# A nanobody against PTS lactose/cellobiose transporter subunit IIA

The nanobody covered a mostly helical surface of this bacterial protein, where small and hydrophobic side chains lay among acidic and basic ones. All three CDR loops and part of the framework reached it.

Target sequence: MFADEELVMELLVNAGQARSDAMEAIRCAGQKDWQGATQLMASSESACLQAHKIQTALISQDEGCGKIKVNLILIHAQDHLMNAILCQDLAREIISLRKELHA

Starting nanobody: QVQLQESGGGLVQAGSSLRLACAATGSTSSINIMGWYRQAPGKQRGMVAIIDDDGKTYYADSVKGRFTISRDNAKNTVYLQMNSLKPEDTATYYCHAVTLERRPGGYPPSHYWGQGTQVTVSS

Here is the predicted structure of the unmutated complex.
């Protein structure tokens, strides 16, 4: 069976939002806008959690036995989610470093 | 830790209805997804229905239109309304919960299972 195209696009959109918000949080920290950085990281986490709920639902429907047919757009959505996660992890470290530099 | 307790199984005739309930206790604030799986003798366990904490639902094709999953987040309880039951619905039904907690590298899921409740549908 095929993954719902709308669901895969929702995964991709949330992954993109998570990455974008984490990058903007870094920019806010560079301007000493600590409240803005905190709010953007919280927004990034919310989008990332939504993407993971979708991924978990797809894995549940696949049942570990390939019931979900994989296509390139699904793989692309996974790539964006993994990039967003890495970006979040690095953004937290960069924001922490900038706080220490401006303390 | 999350503990799950199913109830509502039984023996019914084809065409009948049953309502399963699953109550979650323990560290329930971290539960993001709950659902029902079933396993018939000699078969692998398969997904029946799942629901997330926003109320979004997913169903196996074999139960669409007949089964309805719902969730009471205040009581951490999930329900499966099973209508128009068929003999092929005969199985042990397991409640399942997934917690998603942020770790470096993502949201690794933690899975919790109930003991199961038997549903038997006779001709």
């Amino acid at each position: 069976m095929f993954a719902d195209e709308e669901l895969v696009m929702e995964l991709l959109v949330n992954a993109g939002q998570a990455r974008s918000d984490a990058m903007e949080a870094i920019r806010c920290a560079g301007q000493k806008d600590w409240q803005g950085a905190t709010q953007l990281m919280a927004s990034s986490e919310s989008a990332c959690l939504q993407a993971h709920k979708i991924q978990t639902a797809l894995i549940s429907q696949d049942e570990g036995c390939g019931k979900i047919k994989v296509n390139l757009i699904l793989i692309h959505a996974q790539d964006h989610l993994m990039n967003a996660i890495l970006c979040q992890d690095l953004a937290r470290e960069i924001i922490s470093l900038r706080k220490e530099l401006h303390a | 830790q999350v503990q799950l307790q199913e109830s509502g199984g039984g023996l019914v005739q084809a065409g009948s209805s049953l309502r399963l309930a699953c109550a979650a206790t323990g560290s329930t604030s971290s539960i993001n997804i709950m659902g029902w799986y079933r396993q018939a003798p000699g078969k692998q366990r398969g997904m029946v229905a799942i629901i997330d904490d926003d109320g979004k639902t997913y169903y196996a094709d074999s139960v669409k239109g007949r089964f309805t999953i719902s969730r009471d987040n205040a009581k951490n309880t999930v329900y499966l309304q099973m209508n128009s039951l068929k003999p092929e619905d005969t199985a042990t039904y397991y409640c399942h919960a997934v917690t998603l907690e942020r770790r470096p590298g993502g949201y690794p899921p933690s899975h919790y299972w109930g003991q199961g409740t038997q549903v038997t549908v006779s001709s």

Residues are numbered sequentially along each chain, without an antibody numbering scheme. Structures and the effects of substitutions were computed by a model, and none was measured. Each mutant was built from and compared with the parent, the best design up to that point.

## 1. Positions 52 and 107

Proline in place of the nanobody's Asp52, with glutamine in place of Tyr107, was expected to hurt. Asp52 had no stable target contact, but Tyr107 in CDR3 had hydrogen-bonded to the target's Glu45 and lain against Cys48, Leu49 and His52. The mutant could not be placed reliably. Losing the ring may have cost packing, or proline may have distorted CDR2.

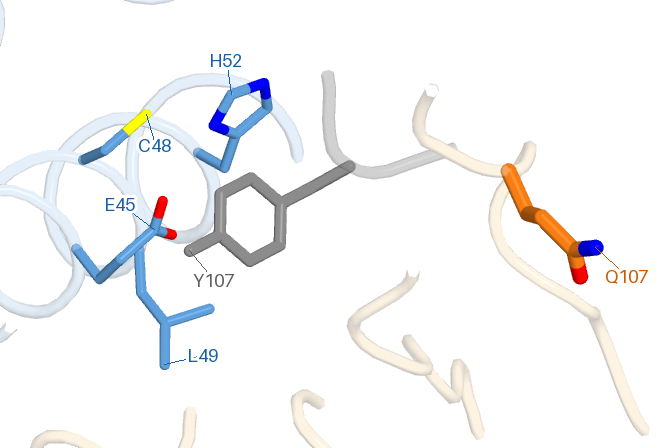
Glutamine in place of Tyr107, overlaid on the parent's pose near Glu45, Cys48, Leu49 and His52, with the old side chain gray, the new orange and target residues blue. Only one of the repeated predictions is pictured each time, with dashes for its possible hydrogen bonds; the text goes by what most predictions agree on, which may be fewer bonds.

## 2. Positions 56 and 58

With phenylalanine in place of Lys56 and glycine in place of Tyr58, the nanobody was inferior by the score. In CDR2, the lysine had formed a salt bridge with the target's Glu10, and the tyrosine had covered Leu7, Ala57 and Gln61. The pose became uncertain, plausibly because both a charge and a packing surface were removed.

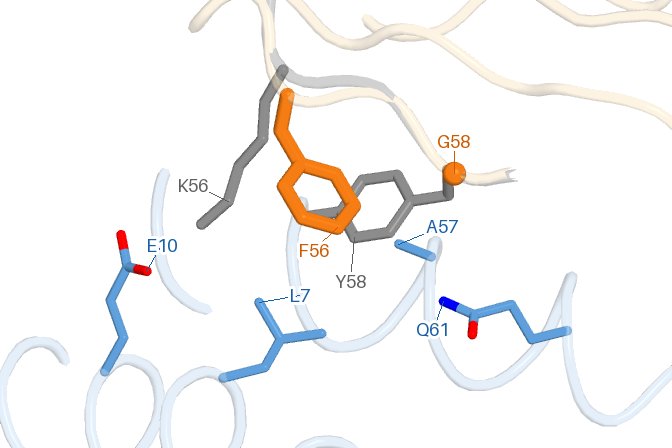
Phenylalanine and glycine in place of Lys56 and Tyr58, overlaid on the parent's pose near target Leu7, Glu10, Ala57 and Gln61.

## 3. Position 109

Glutamate in place of Pro109 was predicted to bind far more tightly. The CDR3 proline had made no lasting contact, whereas glutamate hydrogen-bonded to the target's Thr56. The loop also seemed to resettle: Tyr107 moved its backbone-directed hydrogen bond from target Glu45 to Leu49 and gained packing on Ile85, while the nanobody's Val98 lost its packing on Thr56. Both the new bond and a freer backbone may have contributed. This mutant became the parent.

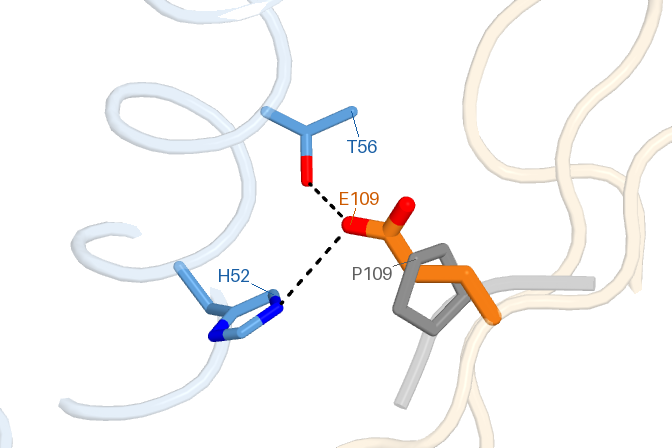
Glutamate in place of Pro109, with target His52 and Thr56.

## 4. Positions 102 and 105

Lysine in place of Arg102, together with leucine in place of Gly105, was expected to hurt badly. The CDR3 arginine, although near the target's like-charged Arg92, had bonded to its Asp89, Gln88 and Ile85 backbone. Gly105 had hydrogen-bonded to Asp89 through its own backbone. No dependable pose remained. Lysine keeps the charge but may not reach so many partners, and leucine may have strained the loop.

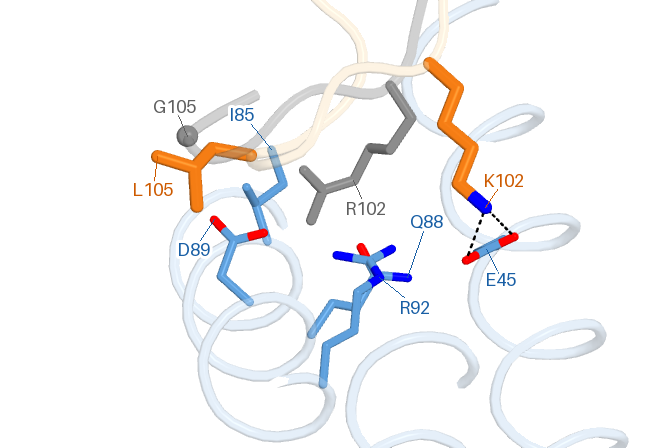
Lysine and leucine in place of Arg102 and Gly105, with target Glu45, Ile85, Gln88, Asp89 and Arg92.

## 5. Position 53

Predicted binding was much weaker with glycine in place of Asp53. This CDR2 aspartate had formed a salt bridge with the target's Lys53, and without it the model found no convincing arrangement. The lone substitution implicated this position directly, through either the lost charge or a more flexible loop.

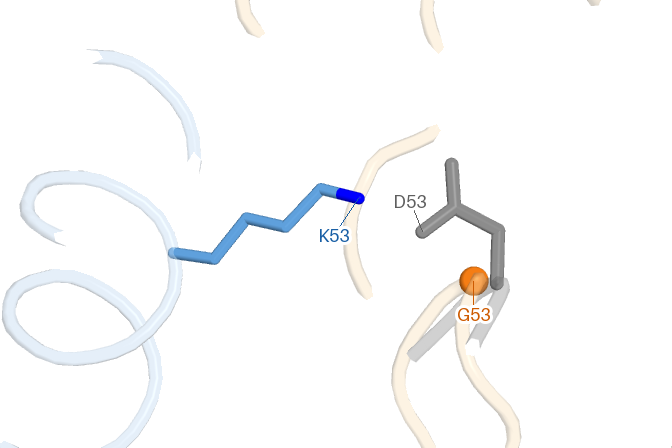
Glycine in place of Asp53, with target Lys53.

## 6. Position 54

Asparagine in place of Asp54 left the score about level, and the parent was retained. The amide preserved a hydrogen bond to the target's Gln50 but gave up the salt bridge to Lys53. This charge seemed dispensable, perhaps because the nanobody's Asp53 could still pair with that lysine.

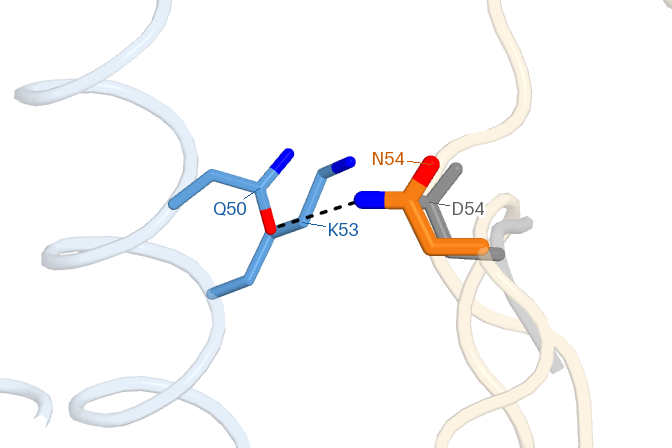
Asparagine in place of Asp54, with target Gln50 and Lys53.

## 7. Positions 58 and 102

A mutant carrying proline in place of Tyr58 and phenylalanine in place of Arg102 was far inferior by the score. Its position on the target was unresolved. Proline probably could not reproduce tyrosine's packing on target Leu7 and Ala57, and phenylalanine offers no polar group to Gln88 or Asp89. Either loss could have been responsible.

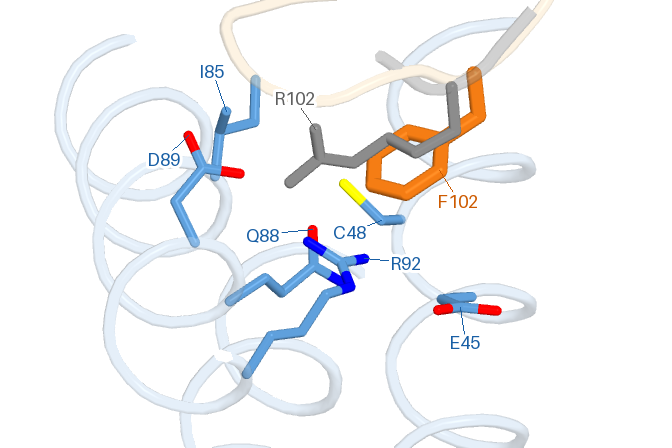
Phenylalanine in place of Arg102, with target Glu45, Cys48, Ile85, Gln88, Asp89 and Arg92.

## 8. Positions 103 and 105

Lysine in place of Arg103 and tryptophan in place of Gly105 were predicted to weaken binding. Arg103 had only grazed the target's Asp89, and lysine made no stable contact. Tryptophan kept the backbone bond to Asp89 and packed against it and Leu86. Other CDR3 residues gained packing too, but Tyr107 lost its bond to the target's Leu49 backbone. The added bulk may have shifted the loop unfavorably.

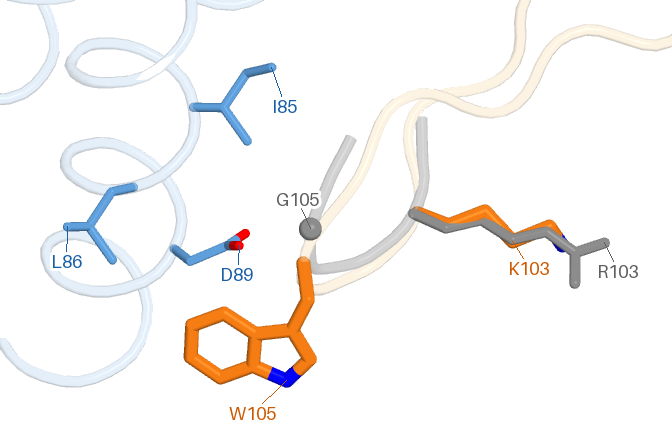
Tryptophan and lysine in place of Gly105 and Arg103, with target Ile85, Leu86 and Asp89.

## 9. Positions 52 and 56

Glutamate in place of both Asp52 and Lys56 was expected to do considerable harm. Asp52 had only brushed the target's Lys53, while the nanobody's Lys56 had rested on Leu7 and paired with Glu10. The mutant lacked a reliable pose. Repulsion from Glu10 was a likely cause, though the longer side chain at 52 could have contributed.

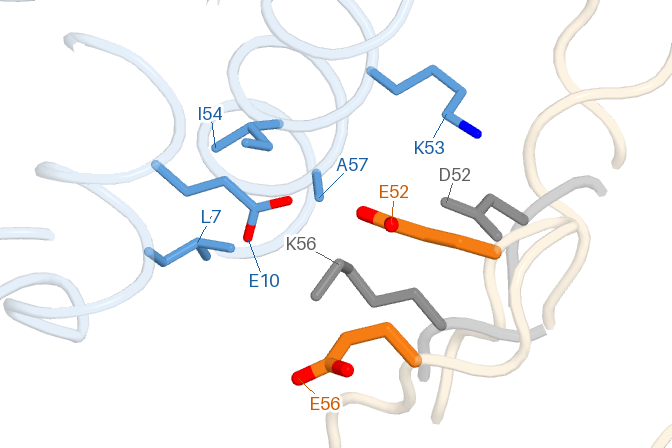
Glutamates in place of Asp52 and Lys56, with target Leu7, Glu10, Lys53, Ile54 and Ala57.

## 10. Positions 59 and 106

The score fell sharply with glutamine in place of Tyr59 and serine in place of Gly106. Tyr59's marginal contact with target Gln61 disappeared, and serine, like glycine, scarcely reached Ile85. Nearby, Arg102 gained packing on target Ile85, but Tyr107 lost both that packing and its bond to Leu49. CDR3 may have needed glycine's flexibility, although the contacts did not fully explain so large a drop.

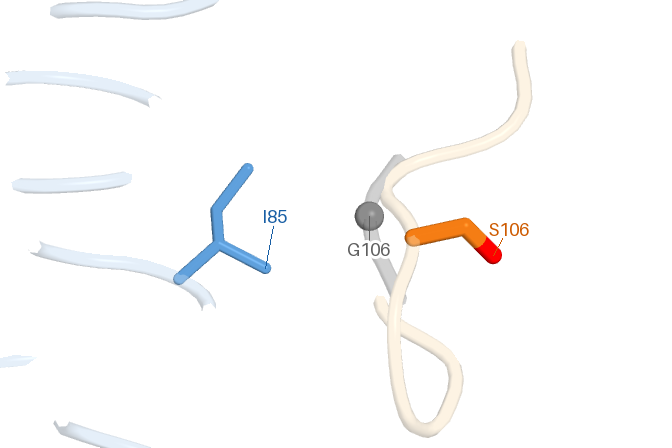
Serine in place of Gly106, with target Ile85.

## 11. Positions 56 and 109

Asparagine in place of Lys56, combined with isoleucine in place of Glu109, was predicted to bind far more weakly. The model could not settle on a pose. Neutral asparagine cannot form lysine's salt bridge with target Glu10, nor can isoleucine's side chain hydrogen-bond to Thr56, so two polar links were probably lost together.

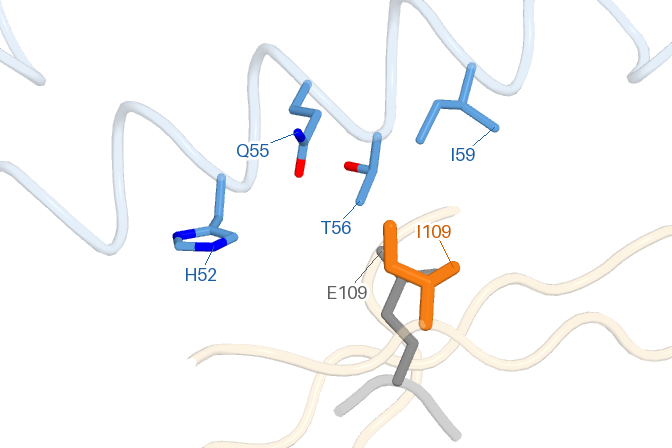
Isoleucine in place of Glu109, with target His52, Gln55, Thr56 and Ile59.

## 12. Positions 33 and 104

Phenylalanine in place of Ile33, with isoleucine in place of Pro104, was superior by the score. In CDR1, Ile33 had packed only on the target's Thr56, while the ring spread across Lys53, Thr56 and Ala57. Position 104 remained at the fringe of target Asp89, and the nanobody's Asp52 gained a salt bridge to Lys53. The broader packing was a plausible explanation, but neither substitution was tested alone. Both passed into the new parent.

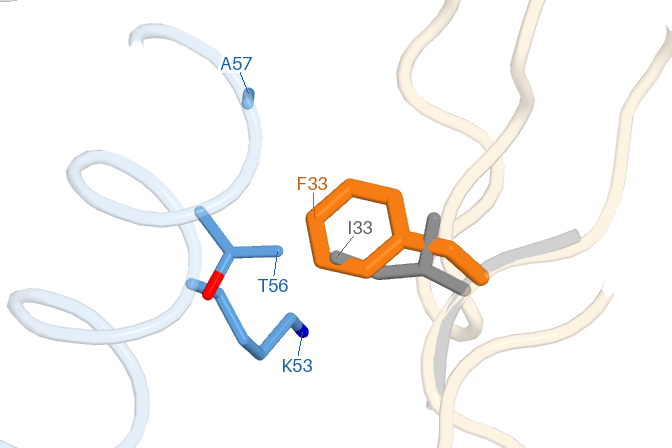
Phenylalanine in place of Ile33, with target Lys53, Thr56 and Ala57.

## 13. Positions 102 and 107

Much weaker binding was predicted for leucine in place of Arg102 and tryptophan in place of Tyr107. No trustworthy pose emerged. Leucine cannot supply arginine's bonds around the target's Asp89, and tryptophan may have fitted poorly where tyrosine lay among Cys48, Leu49, His52 and Ile85.

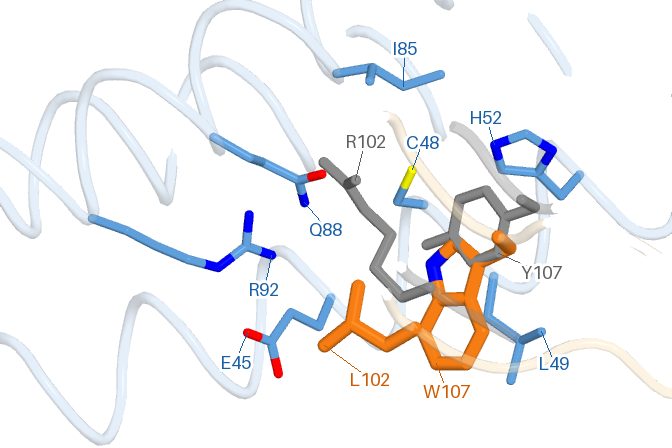
Tryptophan and leucine in place of Tyr107 and Arg102, with target Glu45, Cys48, Leu49, His52, Ile85, Gln88 and Arg92.

## 14. Positions 32 and 102

Tyrosine in place of Asn32 and valine in place of Arg102 made the nanobody markedly inferior by the score. Its placement was again uncertain. Asn32 in CDR1 had hardly met the target's Leu49, so losing arginine's polar network seemed the likelier cause, though crowding by tyrosine remained possible.

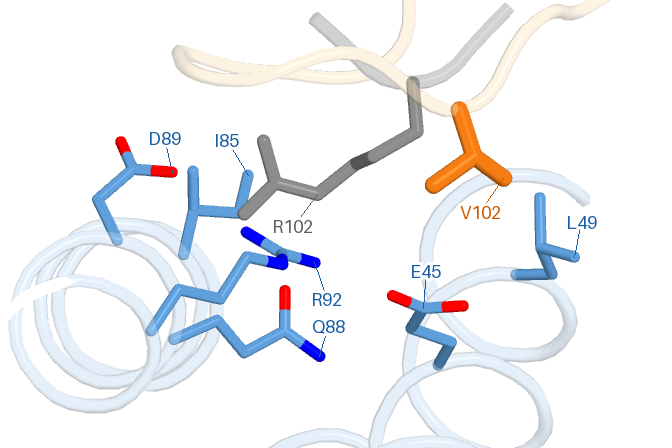
Valine in place of Arg102, with target Glu45, Leu49, Ile85, Gln88, Asp89 and Arg92.

## 15. Position 50

Leucine in place of Ile50 made no appreciable difference to predicted binding. The CDR2 isoleucine had lightly touched the target's Ala57 and Ser60, and leucine skimmed only Ser60. Such loose contact probably accommodated either isomer. The parent kept isoleucine.

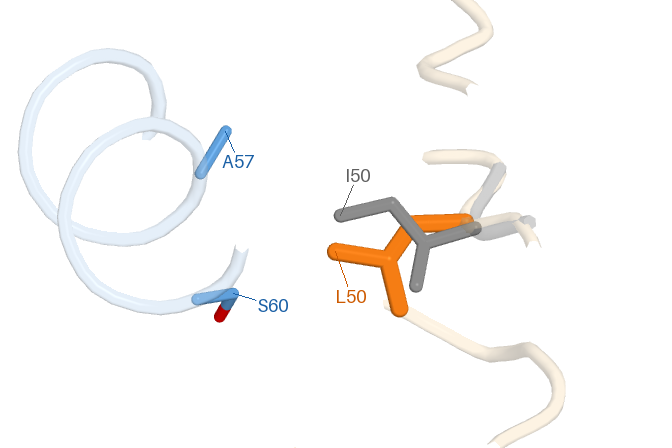
Leucine in place of Ile50, with target Ala57 and Ser60.

## 16. Positions 56 and 98

Arginine in place of Lys56 and isoleucine in place of Val98 were together expected to help. Arginine maintained the salt bridge to target Glu10 and added packing on Leu7, which lysine lacked in this parent. In CDR3, isoleucine packed on target Thr56, which valine had only approached. The nanobody's Asp52 lost its salt bridge to Lys53. Slightly larger side chains of similar chemistry may have filled the interface better, and the pair was carried forward.

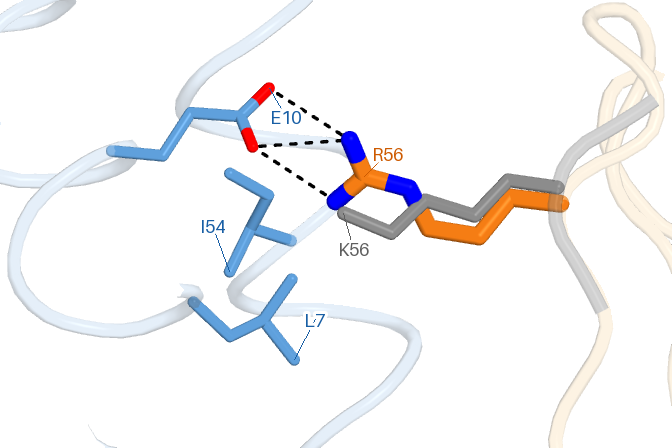
Arginine in place of Lys56, with target Leu7, Glu10 and Ile54.

## 17. Positions 54 and 107

With tyrosine in place of Asp54 and aspartate in place of Tyr107, predicted binding weakened greatly. Asp54 had bonded to the target's Gln50 and Lys53, and Tyr107 had packed around Leu49 and bonded to its backbone. The mutant had no well-defined pose. A short acid probably suited the ring's partly hydrophobic site poorly, and tyrosine may have been too bulky at 54.

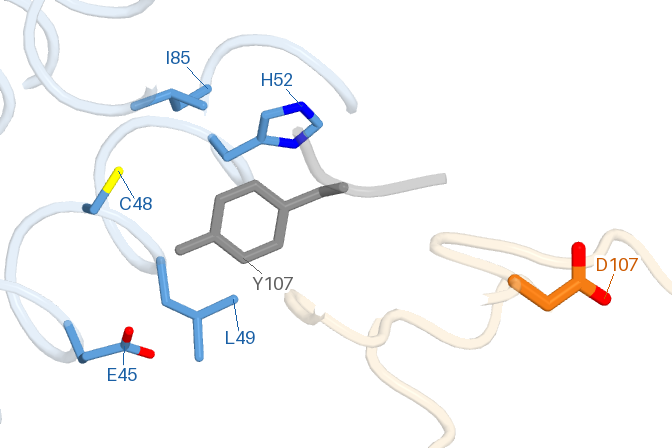
Aspartate in place of Tyr107, overlaid on the parent's pose near target Glu45, Cys48, Leu49, His52 and Ile85.

## The resulting design and the target's preferences

Mutant 16 was the best overall, far superior to the start by the score and with a confidently modelled interface. It carried Phe33, Arg56, Ile98, Ile104 and Glu109.

Final nanobody: QVQLQESGGGLVQAGSSLRLACAATGSTSSINFMGWYRQAPGKQRGMVAIIDDDGRTYYADSVKGRFTISRDNAKNTVYLQMNSLKPEDTATYYCHAITLERRIGGYPESHYWGQGTQVTVSS

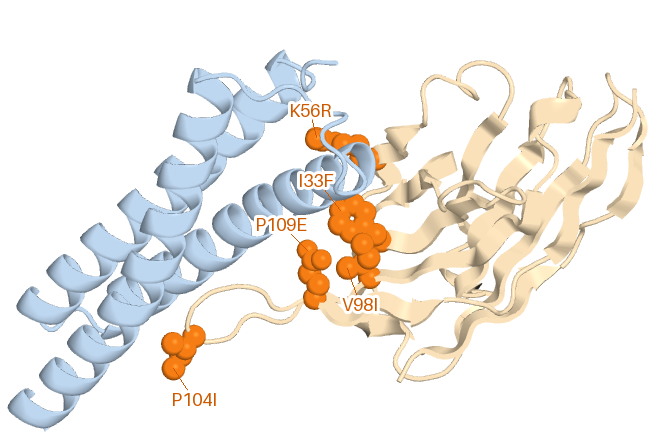
The final complex, with the target pale blue, the nanobody pale orange and side chains differing from the start as orange spheres.

Along the target's Lys53–Ala57 stretch, the predictions favored an acid at nanobody position 53 facing Lys53, a hydrogen-bond acceptor at 109 facing Thr56, and fuller hydrophobic side chains at 33 and 98. Single substitutions supported the first two, while the other preferences rested on paired changes.

Elsewhere, they favored a long basic side chain at 56 for target Glu10, tyrosine at 58 over Leu7 and Ala57, arginine at 102 for Gln88 and Asp89, and tyrosine at 107 among Cys48, Leu49, His52 and Ile85. The untested framework Met47 contacted target Ser60, Gln61 and Glu63. Positions 50 and 54 tolerated conservative substitutions.

The predictions argued against glycine at 53, losing the positive charge at 56, replacing Arg102 or either interface tyrosine, and adding side chains at Gly105 or Gly106, where CDR3 may have needed room to seat Tyr107.